Client: The target is a nuclear transport factor 2 family protein from Pseudomonadota. Its sequence is: MSWCMGAEGSLSIIGVDIMQDVKAITALIERYFDATYRGDVALLRSVFDPRARVIGEINGVPYAKHIDEYLAGVAGRQSPEEVGDPVVMTLLALDVQHTIAMVKLHVQMLGFNYYNFFSLVRQQRAWRVMTKTLTHQP
The starting design is a 76-residue minibinder built around two helices: MAEELLKDILELIAELAEAMKALAAVEKEDDSDDKKKKKKKAKKLKREIFELAVGIQYLARKLIRYLKEQARRNNR

The predicted pose of the binder on its target:
Amino acid sequence: MSWCMGAEGSLSIIGVDIMQDVKAITALIERYFDATYRGDVALLRSVFDPRARVIGEINGVPYAKHIDEYLAGVAGRQSPEEVGDPVVMTLLALDVQHTIAMVKLHVQMLGFNYYNFFSLVRQQRAWRVMTKTLTHQP
Amino acid sequence: MAEELLKDILELIAELAEAMKALAAVEKEDDSDDKKKKKKKAKKLKREIFELAVGIQYLARKLIRYLKEQARRNNR
């Protein structure tokens, strides 16, 4: 059990472990939000496992891309920051089970409402997004 | 152990209550001073509140699982 001023630690090992994972995942999601807003491809890449996939539907059309293809698309368009878009991004839900997790996000961006389900894995004490499943609504 | 999980849940609930009090205090601060600093403080506290709620949910589900398993063993 790690002792510090901000964590007045009487938590068991189970409690410490879950809170460490929850905090690591919320920090990762904040990094995703920041990278998405700024269109920072290198930062956005750091959120995903190299094997990650982005799958779902955009404008009624099936969407399926390896992370490299997805990031090339981000690099090829103007970011929300560049166009002055009033982006609103919300973490709706987080569920952790051992070395896997899921996250639900709502992102209002560039005139659309995006709903994302992320699957995440922890490997070597680092959480990364393995799948981004998305849809959008007007 | 069930008692250990309950103790952790109660600790996180106490931390959640303190974070909610801190957020209420930040939101009552005078806007005329530093709006950007106030907004950043509030965002950090909201994230902490979310994290604590998730931890509580996880531990509560784990406790339920243990109690169901214990009840099943006692019925044998």
């Amino acid at each position: 059990m790690s002792w510090c001023m901000g964590a007045e630690g009487s938590l068991s090992i189970i409690g410490v472990d879950i809170m460490q994972d929850v905090k690591a995942i919320t920090a990762l999601i904040e990094r995703y939000f920041d990278a998405t807003y700024r269109g920072d491809v290198a930062l956005l890449r750091s959120v995903f496992d190299p094997r990650a996939r982005v799958i779902g539907e955009i404008n009624g059309v099936p969407y399926a891309k390896h992370i490299d293809e997805y990031l090339a698309g981000v690099a090829g368009r103007q970011s929300p920051e560049e166009v002055g878009d009033p982006v609103v991004m919300t973490l709706l839900a987080l569920d952790v089970q051992h070395t896997i997790a899921m996250v639900k996000l709502h992102v209002q961006m560039l005139g659309f409402n995006y709903y994302n389900f992320f699957s995440l894995v922890r490997q070597q004490r680092a959480w990364r997004v393995m799948t981004k499943t998305l849809t959008h609504q007007p | 152990m069930a008692e250990e999980l309950l103790k952790d849940i109660l600790e996180l609930i106490a931390e959640l209550a303190e974070a909610m009090k801190a957020l209420a205090a930040v939101e009552k601060e005078d806007d005329s001073d530093d709006k950007k600093k106030k907004k950043k403080k509030a965002k950090k506290l909201k994230r902490e509140i979310f994290e604590l709620a998730v931890g509580i949910q996880y531990l509560a589900r784990k406790l339920i699982r243990y109690l169901k398993e214990q009840a099943r063993r006692n019925n044998r």
Where does it sit on the target?

Consultant: Everything said here about structure and binding is inferred by computation, not observed in an experiment. The modelled site is a greasy groove. One side is a target helix carrying Ile14, Ile18, Met19, Val22, Lys23, Thr26 and Glu30, and the other is a strand running from Leu91 to Gln97. Target residues Leu11 and Ser12 form a loop at one end. Binder helix 1 covers that loop with Glu4, Leu5, Asp8, Glu11 and Leu12. Binder helix 2 lies along the groove with Phe50, Glu51, Val54, Tyr58 and Leu59.

Client: Take the variant with Lys7Met, Lys43Met and Glu51Gln. What do the old side chains do?

Consultant: Lys7 hydrogen-bonds to the target's Ser10 backbone, and Lys43 forms a salt bridge with its Glu30. Glu51 packs against Val22, Lys23 and Thr26, with a hydrogen bond to Thr26. Swapping all three is expected to make little difference, so the running best stays the starting design. Both methionines lose steady contact, while Gln51 keeps its packing but not its hydrogen bond. Glutamine is close to glutamate in size, which may be why the packing survives.

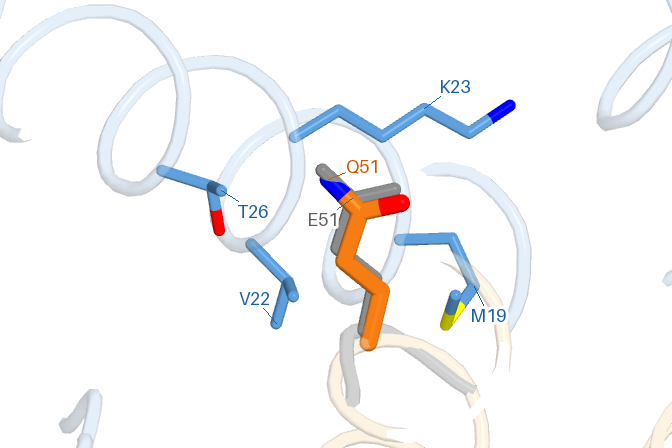
Glu51Gln in close-up, with the old side chain gray, the new one orange, and target residues Met19, Val22, Lys23 and Thr26 blue. Throughout, dashed lines are the polar contacts of just the one model drawn; some don't hold up in repeat predictions, and the text doesn't count them.

Client: And Asp8Asn, Glu11Met and Glu51Lys together?

Consultant: Asp8 packs on the target's Leu11 and Ser12 and hydrogen-bonds to Ser12 and to the backbone of Ser12 and Gly15. Glu11 hydrogen-bonds to Ser10 beside Leu11, and Glu51 holds Val22, Lys23 and Thr26. This variant is expected to hurt badly, and it is dropped. The model no longer places the binder reliably, so new contacts can't be read. One plausible factor is charge: Lys51 would sit near the target's own Lys23.

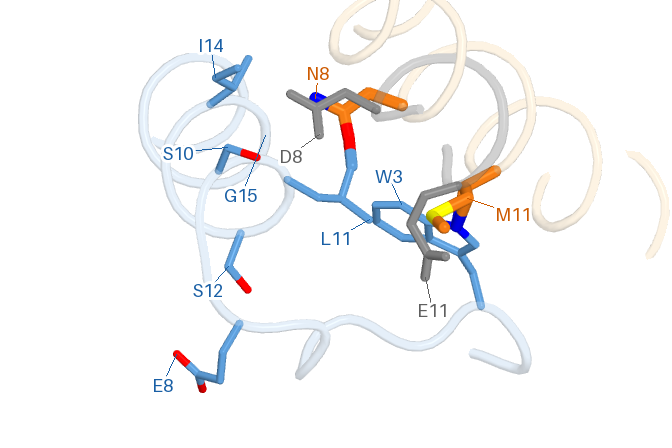
Asp8Asn and Glu11Met, shown with target residues including Ser10, Leu11, Ser12 and Gly15.

Client: What about Leu5Met, Glu11His and Val54Met?

Consultant: Leu5 packs on the target's Ile14, Glu11 bonds to Ser10 and touches Leu11, and Val54 fills the space between Val22 and Leu94. The combination is expected to hurt badly; the running best is unchanged. Met5 loses its steady contact and His11 keeps only Leu11, though Met54 still packs as valine did. Tyr58 and Arg65 pick up new contacts near the target's Val96 to His98. Hydrogen bonds from Lys7, Glu11 and Glu51 disappear, which may outweigh those gains.

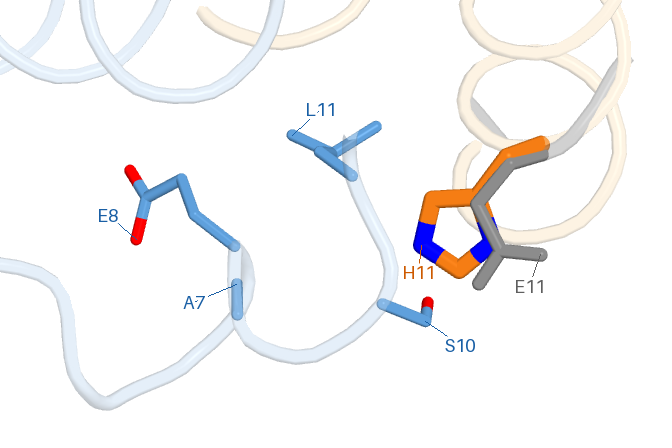
Glu11His, with target residues Ala7, Glu8, Ser10 and Leu11.

Client: Gly55Ile and Arg65Leu change two residues at the edge of contact. What happens?

Consultant: On helix 2, Gly55 only just reaches the target's Met19, and Arg65 only just reaches Gln97. Replacing both is plainly expected to hurt, so neither is kept. Ile55 does pack on Met19 and Val22, but Leu65 finds nothing steady. Over on helix 1, Asp8 loses its bond to the Gly15 backbone, and Glu11 and Leu12 lose packing. Perhaps the extra bulk at 55 disturbs a close fit, though the two replacements aren't separated.

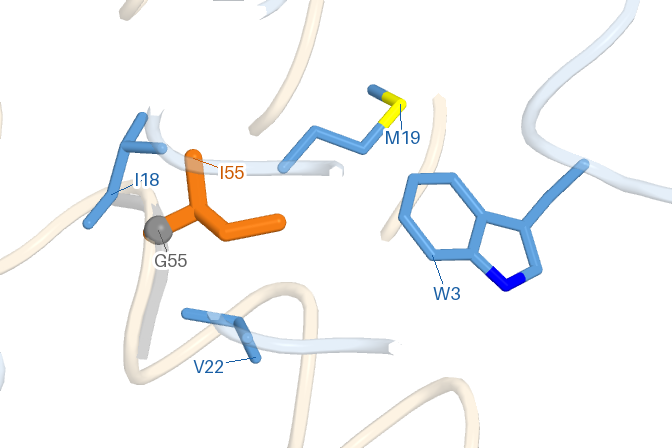
Gly55Ile, beside target residues Trp3, Ile18, Met19 and Val22.

Client: Suppose Lys43His is paired with Leu59Ala.

Consultant: Lys43 pairs with the target's Glu30, and Leu59 packs on Ile18. The pair is expected to hurt, plainly rather than drastically, and is not carried forward. His43 still hydrogen-bonds to Glu30, but Ala59 has only a faint contact with Ile14. Alanine is probably too small to fill leucine's place. Several helix 1 contacts fade too.

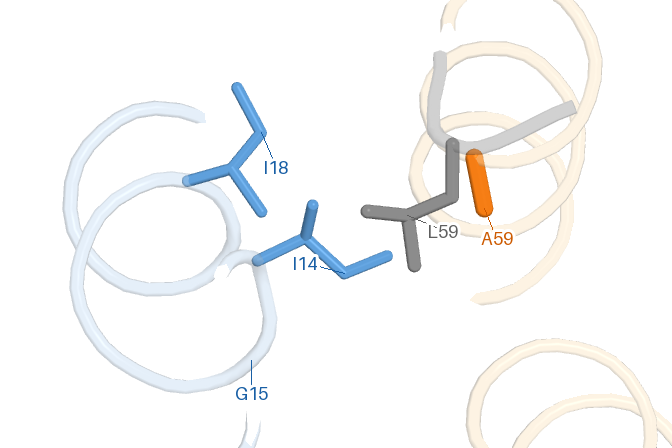
Leu59Ala, with target residues Ile14, Gly15 and Ile18.

Client: Then a larger residue at 59: Leu5Asp, Lys43Glu and Leu59Tyr?

Consultant: The old residues are the same Leu59 on Ile18, Lys43 on Glu30, and Leu5 on Ile14. This variant is expected to hurt badly, and the running best stands. Tyr59 packs on the target's Val16 and Ile18, yet the whole binder shifts, and Asp8 loses its bonds to Ser12. Asp5 and Glu43 make no steady contact. Acidic side chains suit neither greasy Ile14 nor negative Glu30, a likely part of the cost.

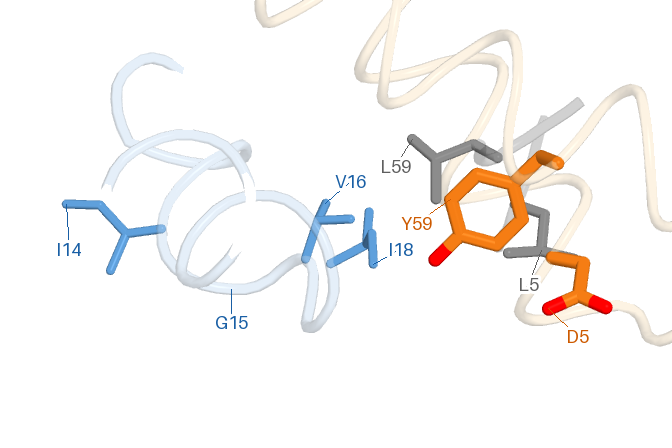
Leu59Tyr and Leu5Asp, with target residues Ile14, Gly15, Val16 and Ile18.

Client: Consider Lys43Ala, Phe50Tyr and Val54Ala.

Consultant: Phe50 is deeply engaged, packing on the target's Thr26, Leu91, Ala93 and Leu94. Val54 sits beside it on Val22 and Leu94, and Lys43 holds Glu30. The trio is expected to hurt badly and is set aside. No reliable placement remains to show new contacts. The tyrosine hydroxyl may be unwelcome among those greasy residues, and Ala54 would fill less space, but the model can't divide the blame.

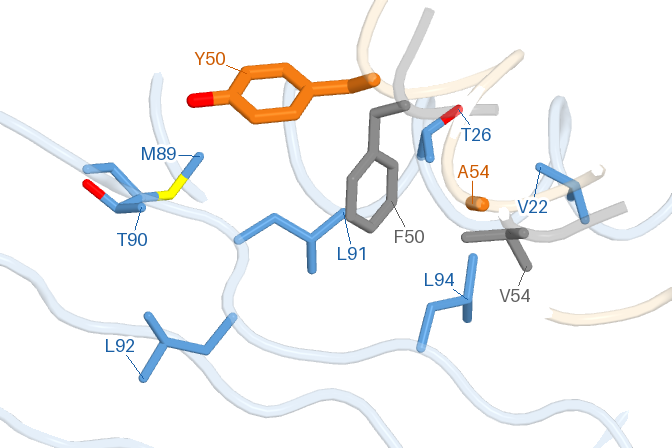
Phe50Tyr and Val54Ala, with target residues including Val22, Thr26, Leu91 and Leu94.

Client: Does Phe50His with Leu52Ile fare differently?

Consultant: Phe50 has the contacts just described, while Leu52 merely grazes the target's Met19. This variant, too, is expected to hurt badly, and nothing carries over. Again the binder's position becomes uncertain. Histidine is aromatic but more polar than phenylalanine, a probable mismatch with the leucines around it.

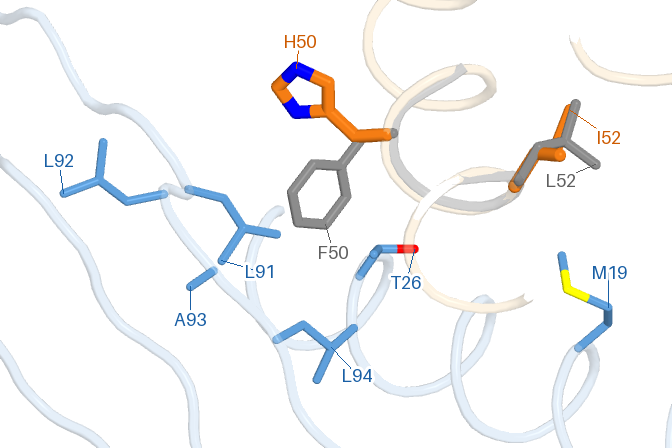
Phe50His and Leu52Ile, laid onto the earlier design's pose, near target residues including Met19, Leu91, Ala93 and Leu94.

Client: And Glu4Lys, Phe50Glu and Val54Met?

Consultant: Glu4 packs on the target's Ser12; Phe50 and Val54 occupy the groove as before. The set is expected to hurt badly, so the starting design remains the running best. The model gives no dependable contacts for the new side chains. A charged Glu50 facing Leu91 and Leu94 is a likely contributor.

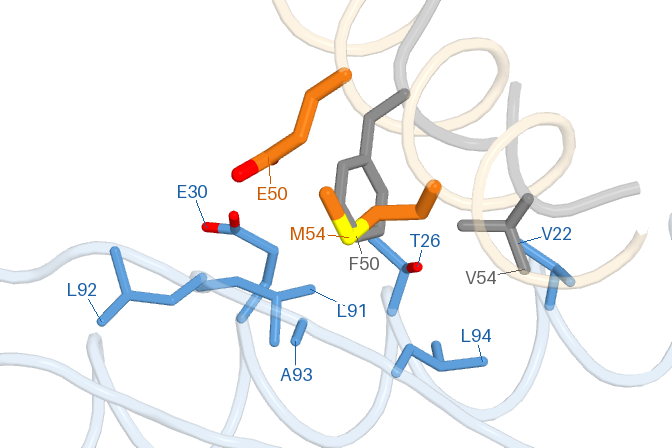
Phe50Glu and Val54Met, with target residues including Val22, Leu91, Ala93 and Leu94.

Client: Lys43His appears again, now with Gln57Arg. Gln57 has no steady contact, so what changes?

Consultant: Lys43 starts from its salt bridge with the target's Glu30. The pair is expected to help, and both replacements are carried forward into a new running best. His43 hydrogen-bonds to Glu30, and Arg57 comes just within reach of Leu94 and Asp95, although Lys7 loses its bond to Ser10. A positive side chain near negative Asp95 is a reasonable explanation, but the pair is tested together.

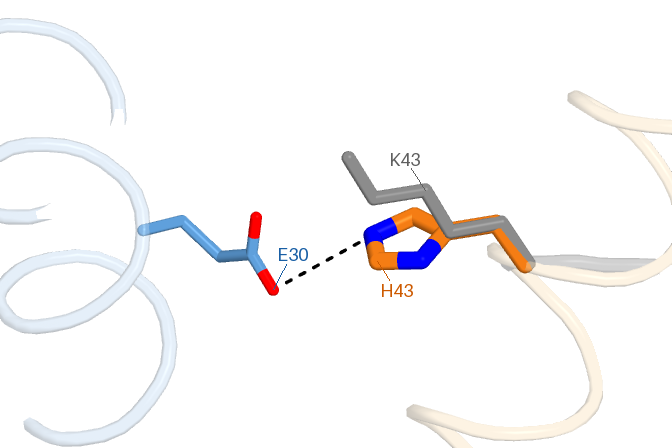
Lys43His, with target residue Glu30.

Client: On that background, try Glu11Gln, Arg47Leu and Tyr58Leu.

Consultant: Glu11 now touches the target's Trp3 and Leu11 and bonds to Ser10. Arg47 packs on Glu30, and Tyr58 on Ile18. The three are expected to help, and all are carried forward. Gln11 keeps only Leu11, but Leu47 reaches Thr26 as well as Glu30, and Leu58 covers both Ile18 and Val96. Arg61 also gains a hydrogen bond to the Val96 backbone. Leucine's greasy side chain probably suits Ile18 and Val96, though no single replacement can claim the gain.

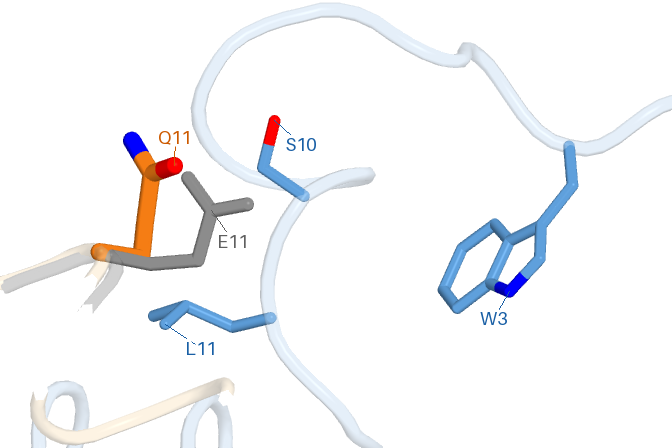
Glu11Gln, with target residues Trp3, Ser10 and Leu11.

Client: What do three arginines do: Leu10Arg, Lys40Arg and Ile64Arg?

Consultant: None of the old residues steadily touches the target. The variant is expected to be roughly neutral, so the running best stays put. The arginines make no steady contact either, and the one recorded loss is Glu4's packing on the target's Ser12. Distance from the target likely explains the small effect.

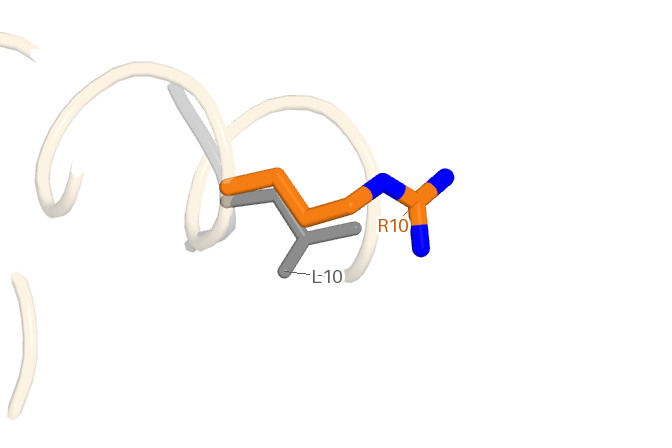
Leu10Arg, with no target residue close enough to be drawn.

Client: Asp8Glu, Leu12Ile and Glu51Gln look like gentle swaps. Are they?

Consultant: Asp8 holds the target's Leu11, Ser12 and Gly15; Leu12 packs on Leu11 and Met19; Glu51 now has a salt bridge with Lys23 besides touching Val22 and Thr26. Together they are expected to hurt badly, and none is kept. Yet Glu8 retains every contact of Asp8, Ile12 loses only Leu11, and Gln51 loses only the salt bridge. Glu4 also leaves Ser12. These small losses don't account for so large a drop.

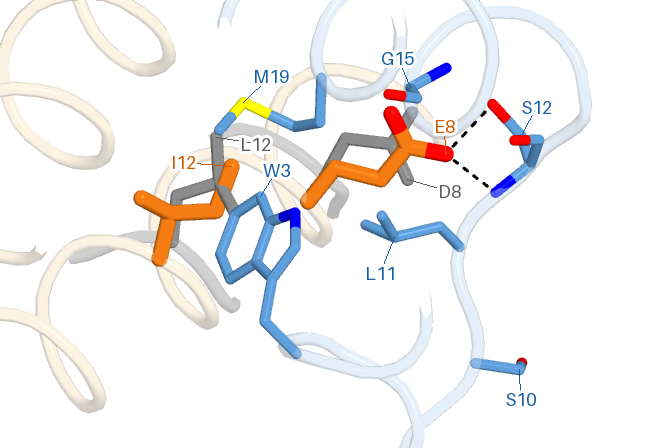
Asp8Glu and Leu12Ile, with target residues including Leu11, Ser12, Gly15 and Met19.

Client: And Glu4His, Asp8Phe and Val54Pro?

Consultant: Glu4 touches the target's Ser12, Asp8 bonds around Ser12 and Gly15, and Val54 packs on Val22 and Leu94. The variant is expected to hurt badly and goes no further. The binder's placement is lost, leaving no contacts to compare. Proline in the middle of helix 2 probably disrupts the helix itself.

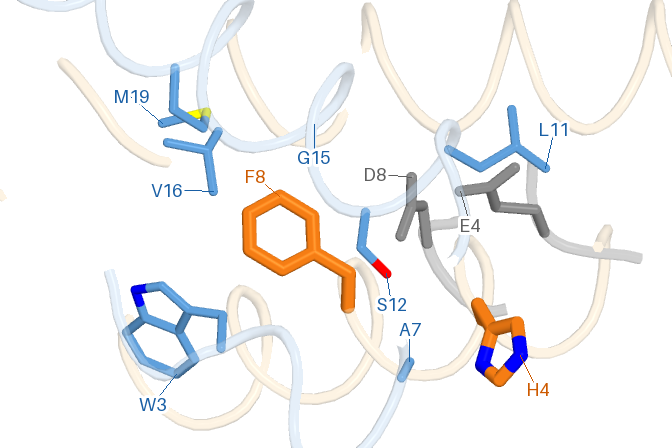
Asp8Phe and Glu4His, with target residues including Leu11, Ser12 and Gly15.

Client: How about Met20Gln with Lys44Ser?

Consultant: Neither old residue steadily touches the target. The change is expected to be close to neutral, and the running best is retained. The new side chains touch nothing steadily either, which fits the small effect.

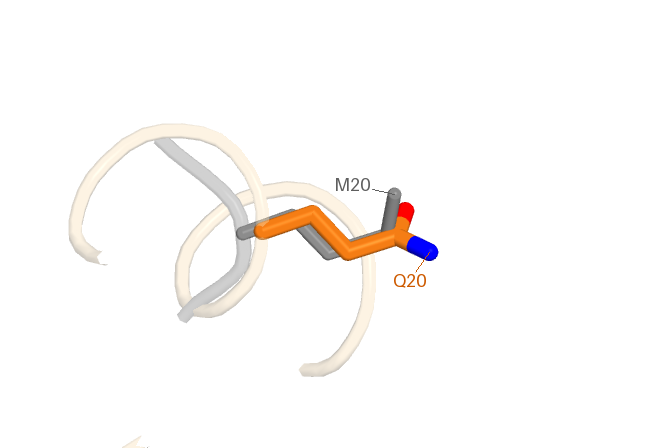
Met20Gln, with no target residue near enough to be drawn.

Client: And Leu5Ile with Val26Ala?

Consultant: Leu5 packs on the target's Ile14, while Val26 has no steady contact. The pair is expected to leave binding about where it is, so it isn't adopted. Ile5 only grazes Ile14, and Ala26 touches nothing. Isoleucine is still greasy and similar in size, which may soften the loss.

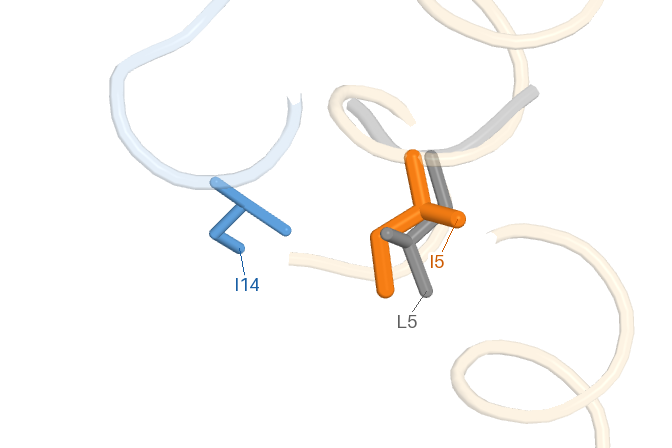
Leu5Ile, with target residue Ile14.

Client: Which design stands as the overall best?

Consultant: It is the one carrying Glu11Gln, Lys43His, Arg47Leu, Gln57Arg and Tyr58Leu, and it is expected to bind better than the start. Its sequence is: MAEELLKDILQLIAELAEAMKALAAVEKEDDSDDKKKKKKKAHKLKLEIFELAVGIRLLARKLIRYLKEQARRNNR

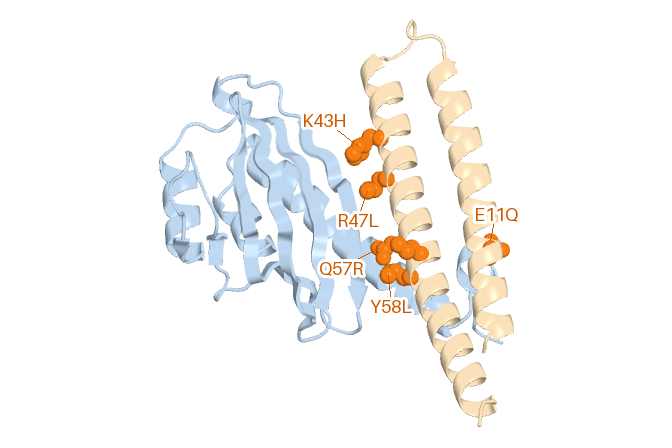
The whole final complex, target pale blue and binder pale orange, with the changed side chains as orange spheres.

Client: So what does this target want from a binder?

Consultant: The predictions favor a greasy strip on helix 2. Phe50 is its centre, since every variant with tyrosine, histidine or glutamate there is expected to hurt badly, always alongside other changes. Val54 also looks worth keeping, with the same caution. Leucine at 58 and 59 suits the target's Ile18, and alanine or tyrosine at 59 appears only in losing sets.

Around that strip, charge should complement the target. Arg57 and Arg61 face Asp95, His43 bonds to Glu30, and Glu51 pairs with Lys23. Lysine at 51 looks risky; glutamine there gives mixed results. On helix 1, Asp8 is best left alone at the Ser12 loop, and greasy residues at 5 and 12 suit Ile14, Leu11 and Met19. Position 11 accepts glutamine in the best design, but histidine and methionine come with losses.

What to avoid is polar or acidic groups in the groove, proline within helix 2 and, more tentatively, extra bulk at Gly55. Positions off the interface, such as 10, 20, 40, 44 and 64, tolerate the changes tried but offer no predicted gain.